# Editing a two-helix minibinder against biotin carboxyl carrier protein

The target is the bacterial biotin carboxyl carrier protein of acetyl-CoA carboxylase: MNLKEIKELIKVFNSSDLNKLKIEDGDFGLTLEKGGVVVATAPVQASAPAPQAAAPAPAAEAPAADEKRIPDNAVHVTSPMVGTFYRAPSPDSPPFVNVGDTVRKGQTLCILEAMKIMNELEAEFDCKILDILVEDGQPVEYDMPLFLVEKV

The starting design is a 69-residue minibinder: SALEAFLRYFEMHIWLYERQEGYLNRLRAARDAGSRRTQRRIAAAERNVRDREEYLRELFRILKAMMAQ

This is the structural model for those sequences.
Amino acid sequence: MNLKEIKELIKVFNSSDLNKLKIEDGDFGLTLEKGGVVVATAPVQASAPAPQAAAPAPAAEAPAADEKRIPDNAVHVTSPMVGTFYRAPSPDSPPFVNVGDTVRKGQTLCILEAMKIMNELEAEFDCKILDILVEDGQPVEYDMPLFLVEKV
Amino acid sequence: SALEAFLRYFEMHIWLYERQEGYLNRLRAARDAGSRRTQRRIAAAERNVRDREEYLRELFRILKAMMAQ
């Protein structure tokens, strides 16, 4: 069984309501189970039909609405390393931060993953998240801007 | 157990792969996919996807060895 087949199988399993999957191939067997913790975290909101398109940026790509006001104390939080950007620590977890959130010094903003090592990027000061400049799964470079924030 | 912990680690890396693949697919579908900037991003994303795929293959080999006990 090759990696492509396993990937497809796990994709189907993750997208389904199944809690357990068992595969046998000669002397080889594979059993996949979704842990009980998933039950505690996947409460129903996934079915909230907020998904489509509540695309809030119909305005002429101009930073929508009143957000054109960039405070003088706005700064970028940049990447300290080359890696891959993730907004959440696991598939079952919500993002660390969202636009409009106020965060404290030491609070985790995202994960930067390199060479299979997950590095939490923490806020260096109290701030408000004005914008998130990168996407989940996006490769990032040293000094690449990740967040636009306002010191508080 | 050790097997359960490994399976959760393996599943996490598949999830990371899906995020990276999703980003790559969005770049390839973008209207400005032909631009030099977007092409650089595509190349970086392709390398990341390939590296993760190779790592997943190694993790699967380890899993097969664990299951053969």
């Amino acid at each position: 069984m090759n990696l492509k087949e396993i990937k497809e199988l796990i994709k189907v399993f993750n997208s389904s309501d199944l809690n357990k999957l068992k595969i046998e191939d000669g002397d080889f067997g594979l059993t996949l189970e979704k842990g009980g913790v998933v039950v505690a975290t996947a409460p129903v909101q996934a079915s909230a039909p907020a998904p489509q398109a509540a695309a809030p940026a119909p305005a002429a790509e101009a930073p929508a609405a009143d957000e054109k006001r960039i405070p003088d104390n706005a700064v970028h939080v940049t990447s300290p390393m080359v890696g891959t950007f993730y907004r959440a620590p696991s598939p079952d977890s919500p993002p660390f931060v969202n636009v409009g959130d106020t965060v404290r010094k030491g609070q985790t903003l995202c994960i930067l993953e390199a060479m299979k090592i997950m590095n939490e990027l923490e806020a260096e000061f109290d701030c408000k998240i004005l914008d998130i400049l990168v996407e989940d799964g996006q490769p990032v470079e040293y000094d690449m801007p990740l967040f636009l924030v306002e010191k508080v | 157990s050790a097997l359960e912990a490994f399976l959760r680690y393996f599943e996490m890396h598949i999830w990371l792969y899906e995020r990276q693949e999703g980003y790559l697919n969005r770049l390839r579908a973008a209207r400005d996919a032909g631009s030099r900037r977007t092409q650089r991003r595509i190349a970086a994303a392709e390398r990341n996807v390939r590296d993760r795929e190779e790592y997943l293959r190694e993790l699967f080999r380890i899993l097969k060895a664990m299951m053969a006990q």

The site combines helical target residues such as Leu9 and Val12 with strands and loops, including Thr84 to Pro91, Glu113 to Met118 and Glu135 to Pro139. The binder's first helix initially meets the target through positions 12, 15, 16, 19, 23 and 26, and its second through 48, 52, 55 and 60.

All structures and binding effects described here are computed, and none has been measured. Every edit is to the binder, and each variant is compared with the parent sequence, the best design up to that point.

## R19L

Problem: Binder Arg19, in the first helix, lies against target Tyr86 and Asp136. What happens when it becomes leucine?

Solution: The variant is predicted to bind better, and it becomes the parent sequence. Leu19 keeps both partners in a shifted pose. Arginine formed no salt bridge here, so a compact hydrophobic side chain probably covers the tyrosine ring without the cost of partly burying a charge.

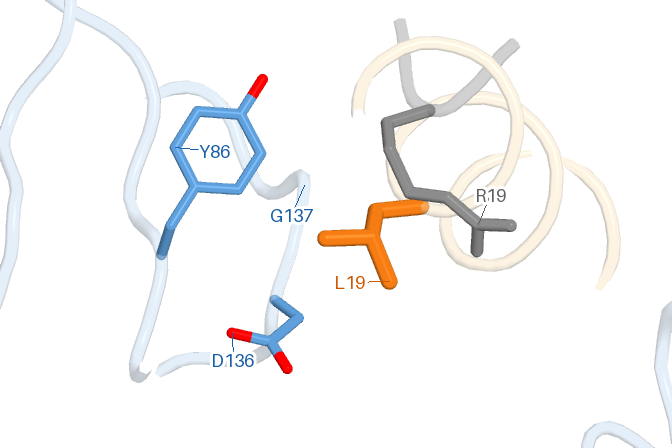
R19L beside target Tyr86, Asp136 and Gly137, with the old side chain gray, the new one orange and target residues blue. These views use one predicted model apiece and draw its polar contacts as dashes; the discussion ignores those that don't recur across predictions.

## W15H, L19R and Q20A

Problem: In the first helix, Trp15 covers the target loop from Ala88 to Pro91, Leu19 meets target Tyr86 and Asp136, and Gln20 touches target Gly137. How does replacing all three affect binding?

Solution: Affinity is expected to fall sharply, and the edits are dropped. No reliable arrangement of the complex emerges. Shrinking the tryptophan and restoring the charge plausibly remove hydrophobic contact, though the effects cannot be separated.

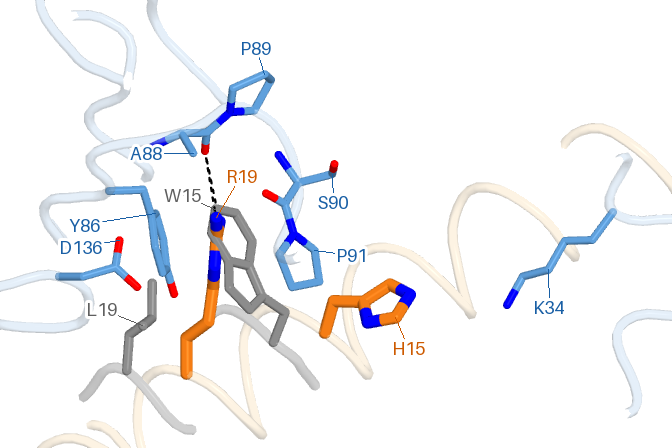
L19R and W15H near target Tyr86, Ala88 to Pro91 and Asp136.

## Q20E, R52H and Y55M

Problem: Binder Gln20 touches target Gly137. In the second helix, Arg52 hydrogen-bonds to target Tyr86 and forms a salt bridge with Glu113, close to the like charge of Lys116. Binder Tyr55 rests on that lysine. What do these edits do together?

Solution: They are predicted to be very damaging, so the parent sequence stays. The binder's placement is too uncertain to assign contacts. Histidine, shorter than arginine and mostly neutral, probably cannot maintain the salt bridge, but the other edits may also contribute.

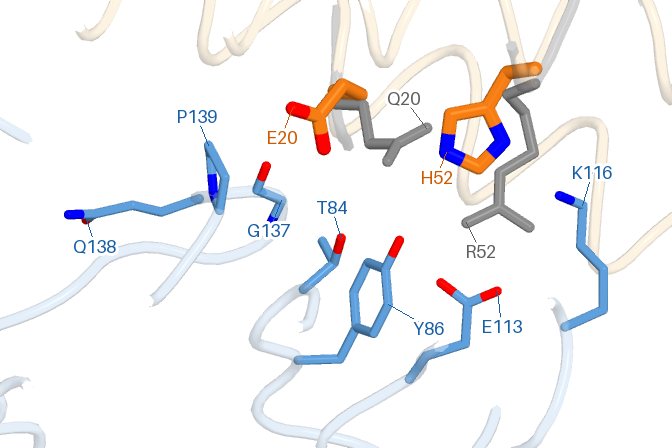
R52H and Q20E, with the variant laid onto the earlier pose, near target Tyr86, Glu113, Lys116 and Gly137.

## R8P, W15Q and L16M

Problem: Along the first helix, Arg8 pairs with target Asp17 and touches Leu18. Binder Trp15 covers the target's Ala88 to Pro91 loop, and binder Leu16 meets target Tyr86 and Met118. How does this variant compare?

Solution: The modelled interaction gets weaker, and the variant is set aside. Binder Met16 keeps both partners, but Pro8 has no lasting contact and Phe10 loses target Ile23. Binder Gln15 retains only Pro91 of that stretch while hydrogen-bonding to target Asp92. Reduced loop coverage and a proline within the helix are both plausible causes.

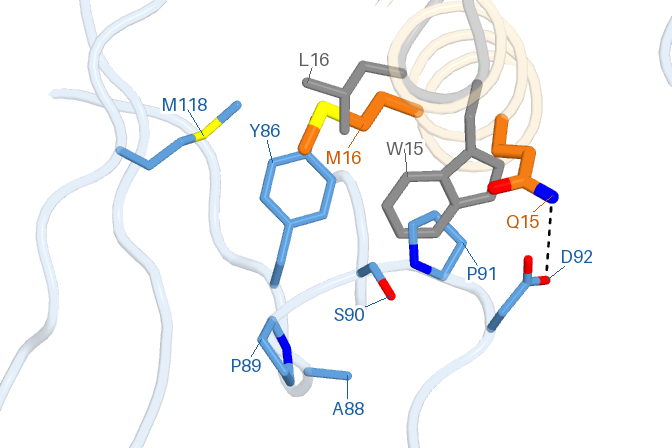
W15Q and L16M beside target Tyr86, Ala88 to Asp92 and Met118.

## L63M

Problem: Leu63, late in the second helix, contacts target Leu9. Does methionine make a difference?

Solution: Predicted binding is about the same, and leucine stays. Met63 has no persistent partner, and in the shifted pose binder Phe10 loses target Leu21 and Ile23, while binder Glu11 loses target Leu18. These contacts may contribute little, since their loss has no clear cost.

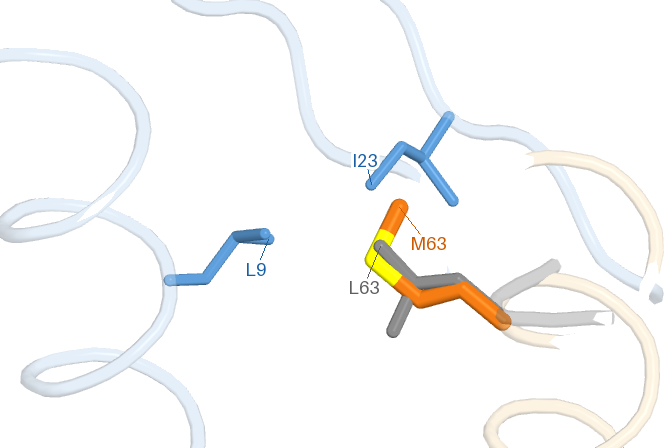
L63M near target Leu9 and Ile23, with the old binder laid onto the new pose.

## L7M, I14V and L16M

Problem: Binder Leu7 touches target Val12 and Leu18, binder Ile14 touches target Leu21, and binder Leu16 meets target Tyr86 and Met118. What follows from three conservative swaps in the first helix?

Solution: Together they are expected to enhance affinity, and all enter the parent sequence. Binder Met16 keeps both partners, Met7 makes no consistent contact, Val14 only grazes target Ile10, and Met67 leaves target Glu8. These contacts do not explain the gain. Flexible methionine may fit position 16 better, but no variant isolates that edit.

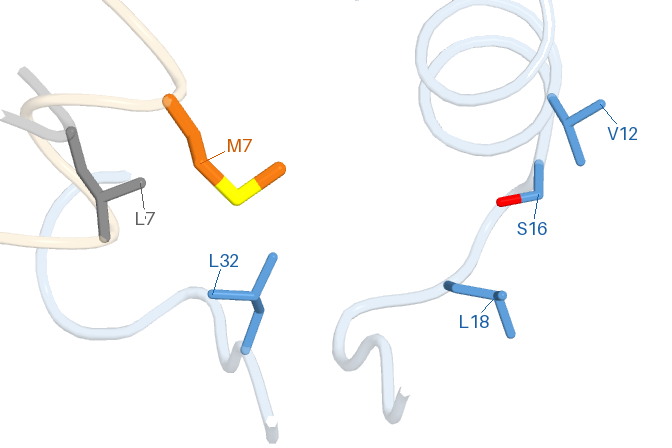
L7M near target Val12, Ser16, Leu18 and Leu32.

## W15H, Y17E and E53L

Problem: Binder Trp15 covers target Ala88 to Pro91, binder Tyr17 has no regular partner, and Glu53 in the second helix touches target Leu3. What is the effect of editing them together?

Solution: The variant is predicted to bind far worse and is discarded. In a different pose, His15 reaches only target Pro91, Glu17 brushes target Phe28, and Leu53 has no lasting contact. The smaller ring's poorer coverage of the loop is a likely contributor.

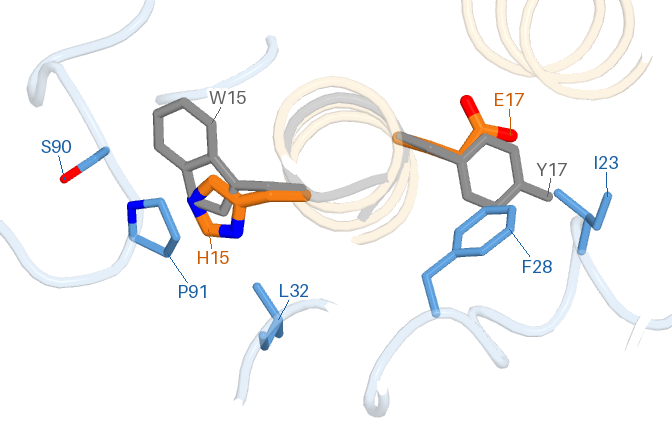
W15H and Y17E near target Phe28, Ser90 and Pro91, with the old binder laid onto the new pose.

## R8E, E11A and R52K

Problem: Binder Arg8 now has no stable partner, and Glu11 skims target Phe13 and Asn14. Binder Arg52 still bonds to target Tyr86 and Glu113, near Lys116. How does this combination fare?

Solution: It is predicted to strengthen binding and becomes the parent sequence. Binder Glu8 has no stable partner either, while Ala11 settles against target Leu18. Lys52 keeps the salt bridge to target Glu113, without the close approach to Lys116, and binder Gln20 takes over hydrogen bonding to target Tyr86. Less charge repulsion and a new nonpolar contact could both help, though neither is tested alone.

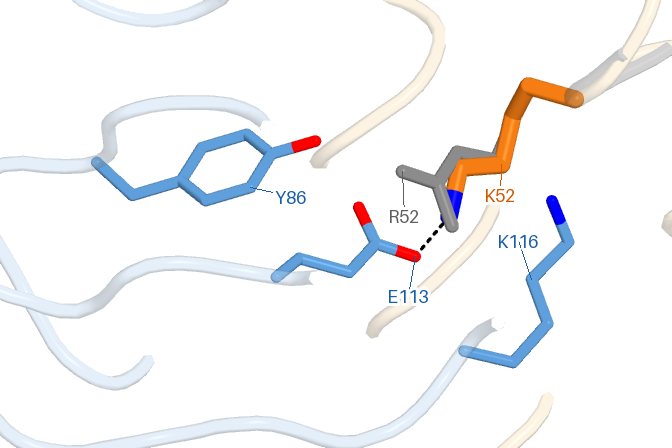
R52K near target Tyr86, Glu113 and Lys116, with the old binder laid onto the new pose.

## A44T, K52F and R57K

Problem: In the second helix, Ala44 meets target Pro139, Lys52 pairs with target Glu113, and Arg57 grazes target Glu24. What do these replacements do?

Solution: The modelled interaction gets much weaker, and none is kept. Thr44 still meets target Pro139, Lys57 has no regular contact, and Phe52 lies against target Lys116 with the salt bridge gone. Binder His13 gains target Met118, but binder Asn48 loses target Thr84 and Pro139. The missing polar bonds probably outweigh the new packing.

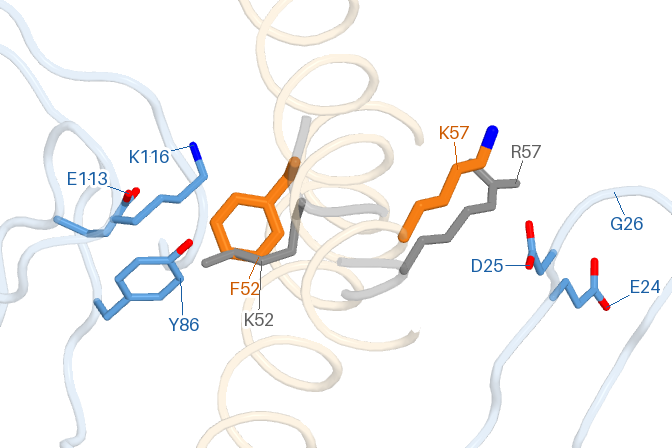
K52F and R57K near target Glu24, Tyr86, Glu113 and Lys116.

## M7L, L19R and E21L

Problem: Binder Met7 now touches target Val12, binder Leu19 meets target Tyr86 and Asp136, and binder Glu21 has no consistent partner. How does this trio affect affinity?

Solution: It is expected to reduce affinity, so the parent sequence stands. Leu7 keeps target Val12, and Leu21 finds no partner. Arg19 keeps both contacts and even adds a salt bridge to target Asp136. Together with R19L, this suggests that hydrophobic cover matters more here than charge pairing, although the other edits may share the blame.

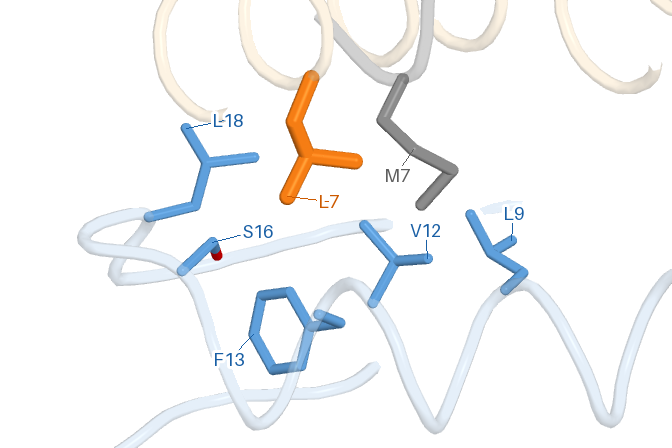
M7L near target Leu9, Val12, Phe13 and Leu18.

## W15Q

Problem: Binder Trp15 spans target Ala88, Pro89, Ser90 and Pro91. What does glutamine do as the only edit?

Solution: A large loss of affinity is predicted, and tryptophan stays. Gln15 touches target Pro91 and hydrogen-bonds to Asp92, while binder Leu19 also reaches target Pro91. These contacts apparently cannot replace a broad aromatic ring lying against a proline-rich loop, which fits the earlier variants with histidine or glutamine here.

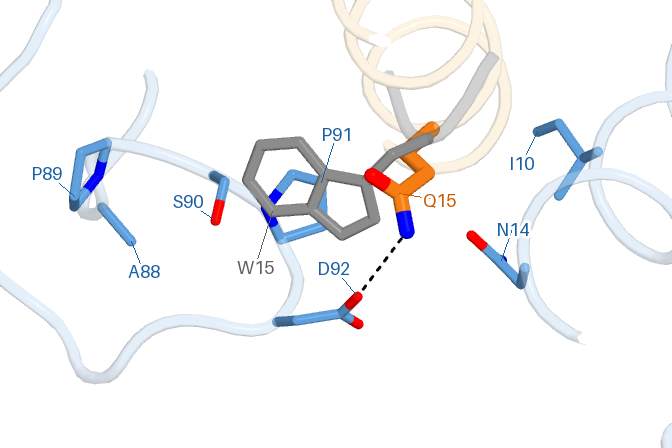
W15Q beside target Ala88 to Asp92.

## M16P

Problem: Met16, midway along the first helix, rests on target Tyr86 and Met118. What happens with proline?

Solution: Proline is predicted to be severely damaging and is not kept. It touches the same partners, but binder Gln20 loses target Gly137 and binder His13 gains target Lys116. Lacking a backbone amide hydrogen, proline probably distorts the helix that positions the neighboring contacts.

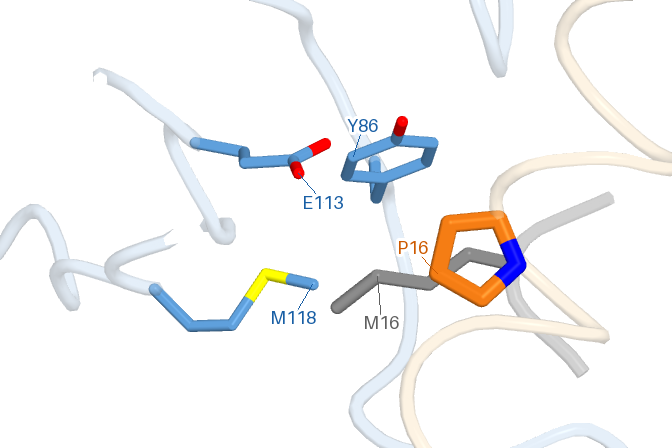
M16P beside target Tyr86, Glu113 and Met118.

## E21D

Problem: Glu21, in the first helix, makes no sustained contact with the target. Does shortening it matter?

Solution: The edit is predicted to be tolerated, with no real gain, so glutamate remains. Asp21 also lacks a partner despite a shift in pose. Keeping the same charge away from the interface probably changes little.

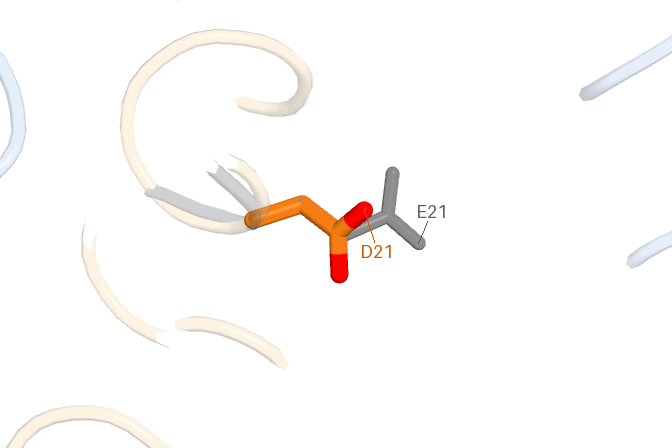
E21D with the old binder laid onto the new pose and no target residue close enough to be drawn.

## V14Y

Problem: Binder Val14 makes only glancing contact with target Leu21. What does a large aromatic side chain do here?

Solution: The modelled interaction is essentially unchanged, and valine is retained. Tyr14 lies along target Lys22 and hydrogen-bonds to its backbone. That bond may merely replace one with water, leaving little net benefit.

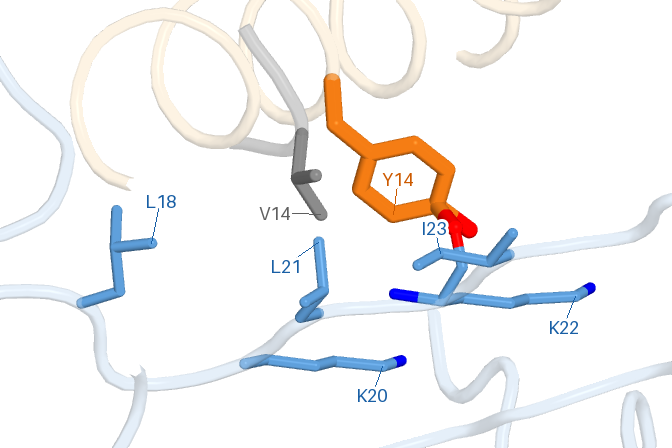
V14Y near target Leu18 and Lys20 to Ile23.

## R41K, E53F and Y55P

Problem: In the second helix, Arg41 has no regular partner, Glu53 sits near the like charge of target Glu24, and Tyr55 rests on target Lys116. How do these edits play out?

Solution: They are predicted to weaken binding greatly and are dropped. Lys41 finds no partner, Phe53 meets target Asp25, and Pro55 scarcely reaches target Lys116. Binder Ala44 also loses target Pro139. Any relief of repulsion is probably outweighed by losing the tyrosine ring and putting proline inside a helix.

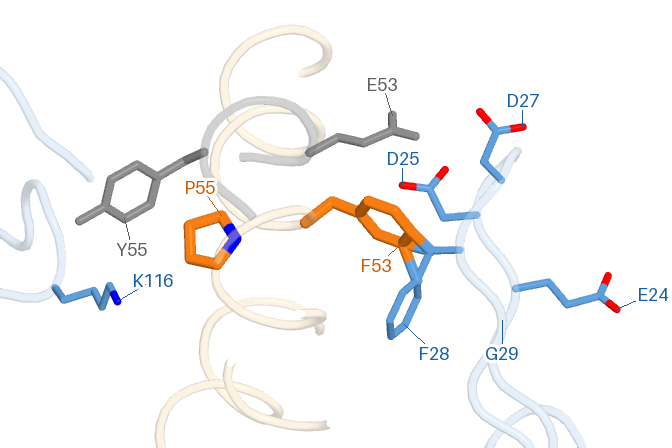
E53F and Y55P near target Glu24, Asp25 and Lys116.

## Y9K, Y23L and Y55R

Problem: Binder Tyr9 brushes target Lys116, and binder Tyr55 lies against it. Binder Tyr23 covers target Glu135, Gly137, Gln138 and Pro139. What follows from replacing these three tyrosines?

Solution: Binding is predicted to be much worse, and the parent sequence is kept. The complex has no dependable modelled arrangement. Leucine probably covers less surface than Tyr23, and two new positive charges may repel target Lys116, but their shares are unknown.

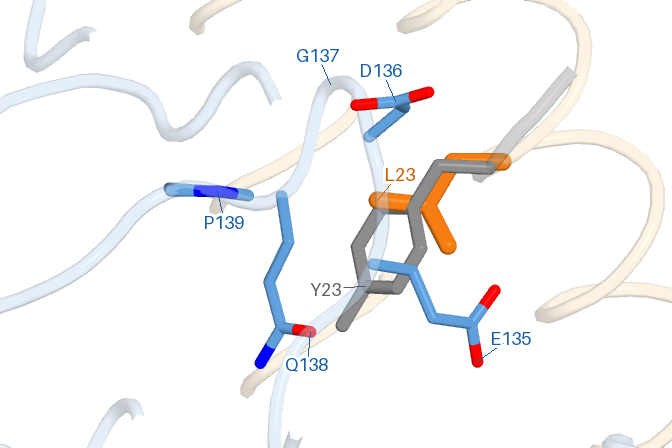
Y23L beside target Glu135 to Pro139, with the variant laid onto the earlier pose.

## What the target wants from a binder

The best design carries L7M, R8E, E11A, I14V, L16M, R19L and R52K: SALEAFMEYFAMHVWMYELQEGYLNRLRAARDAGSRRTQRRIAAAERNVRDKEEYLRELFRILKAMMAQ

It is predicted to bind far better than the starting design, with a confidently modelled interface.

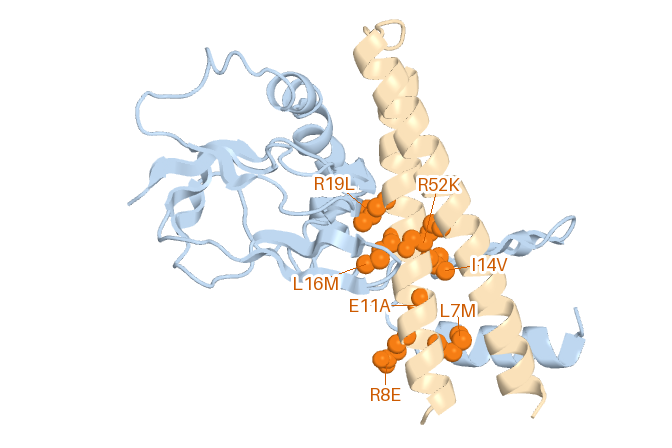
The final complex, with the target pale blue, the binder pale orange and side chains that differ from the start as orange spheres.

The predictions favor a hydrophobic core on the binder's first helix: tryptophan at 15 against target Ala88 to Pro91, methionine at 16 against Tyr86 and Met118, and leucine at 19 against Tyr86. Single edits support Trp15 and Leu19 directly, whereas methionine's advantage over leucine at 16 is uncertain.

Around that core, grouped edits suggest keeping tyrosine at binder position 23 over target Glu135 to Pro139, tyrosine at 55 against target Lys116, and a positive side chain at 52 for target Glu113, with lysine in the best design. Binder Gln20, Arg26 and Asn48 add modelled polar bonds to target Tyr86, Glu135 and Thr84, respectively. Binder Phe10 and Phe60 supply hydrophobic contact around target Ile23, while positions 14, 21 and 63 tolerate the single edits tried.

The predictions disfavor smaller polar residues at binder position 15, arginine at 19, loss of the charge at 52 and proline within either helix. They also suggest that a new hydrogen bond or salt bridge seldom repays the loss of hydrophobic cover on this surface.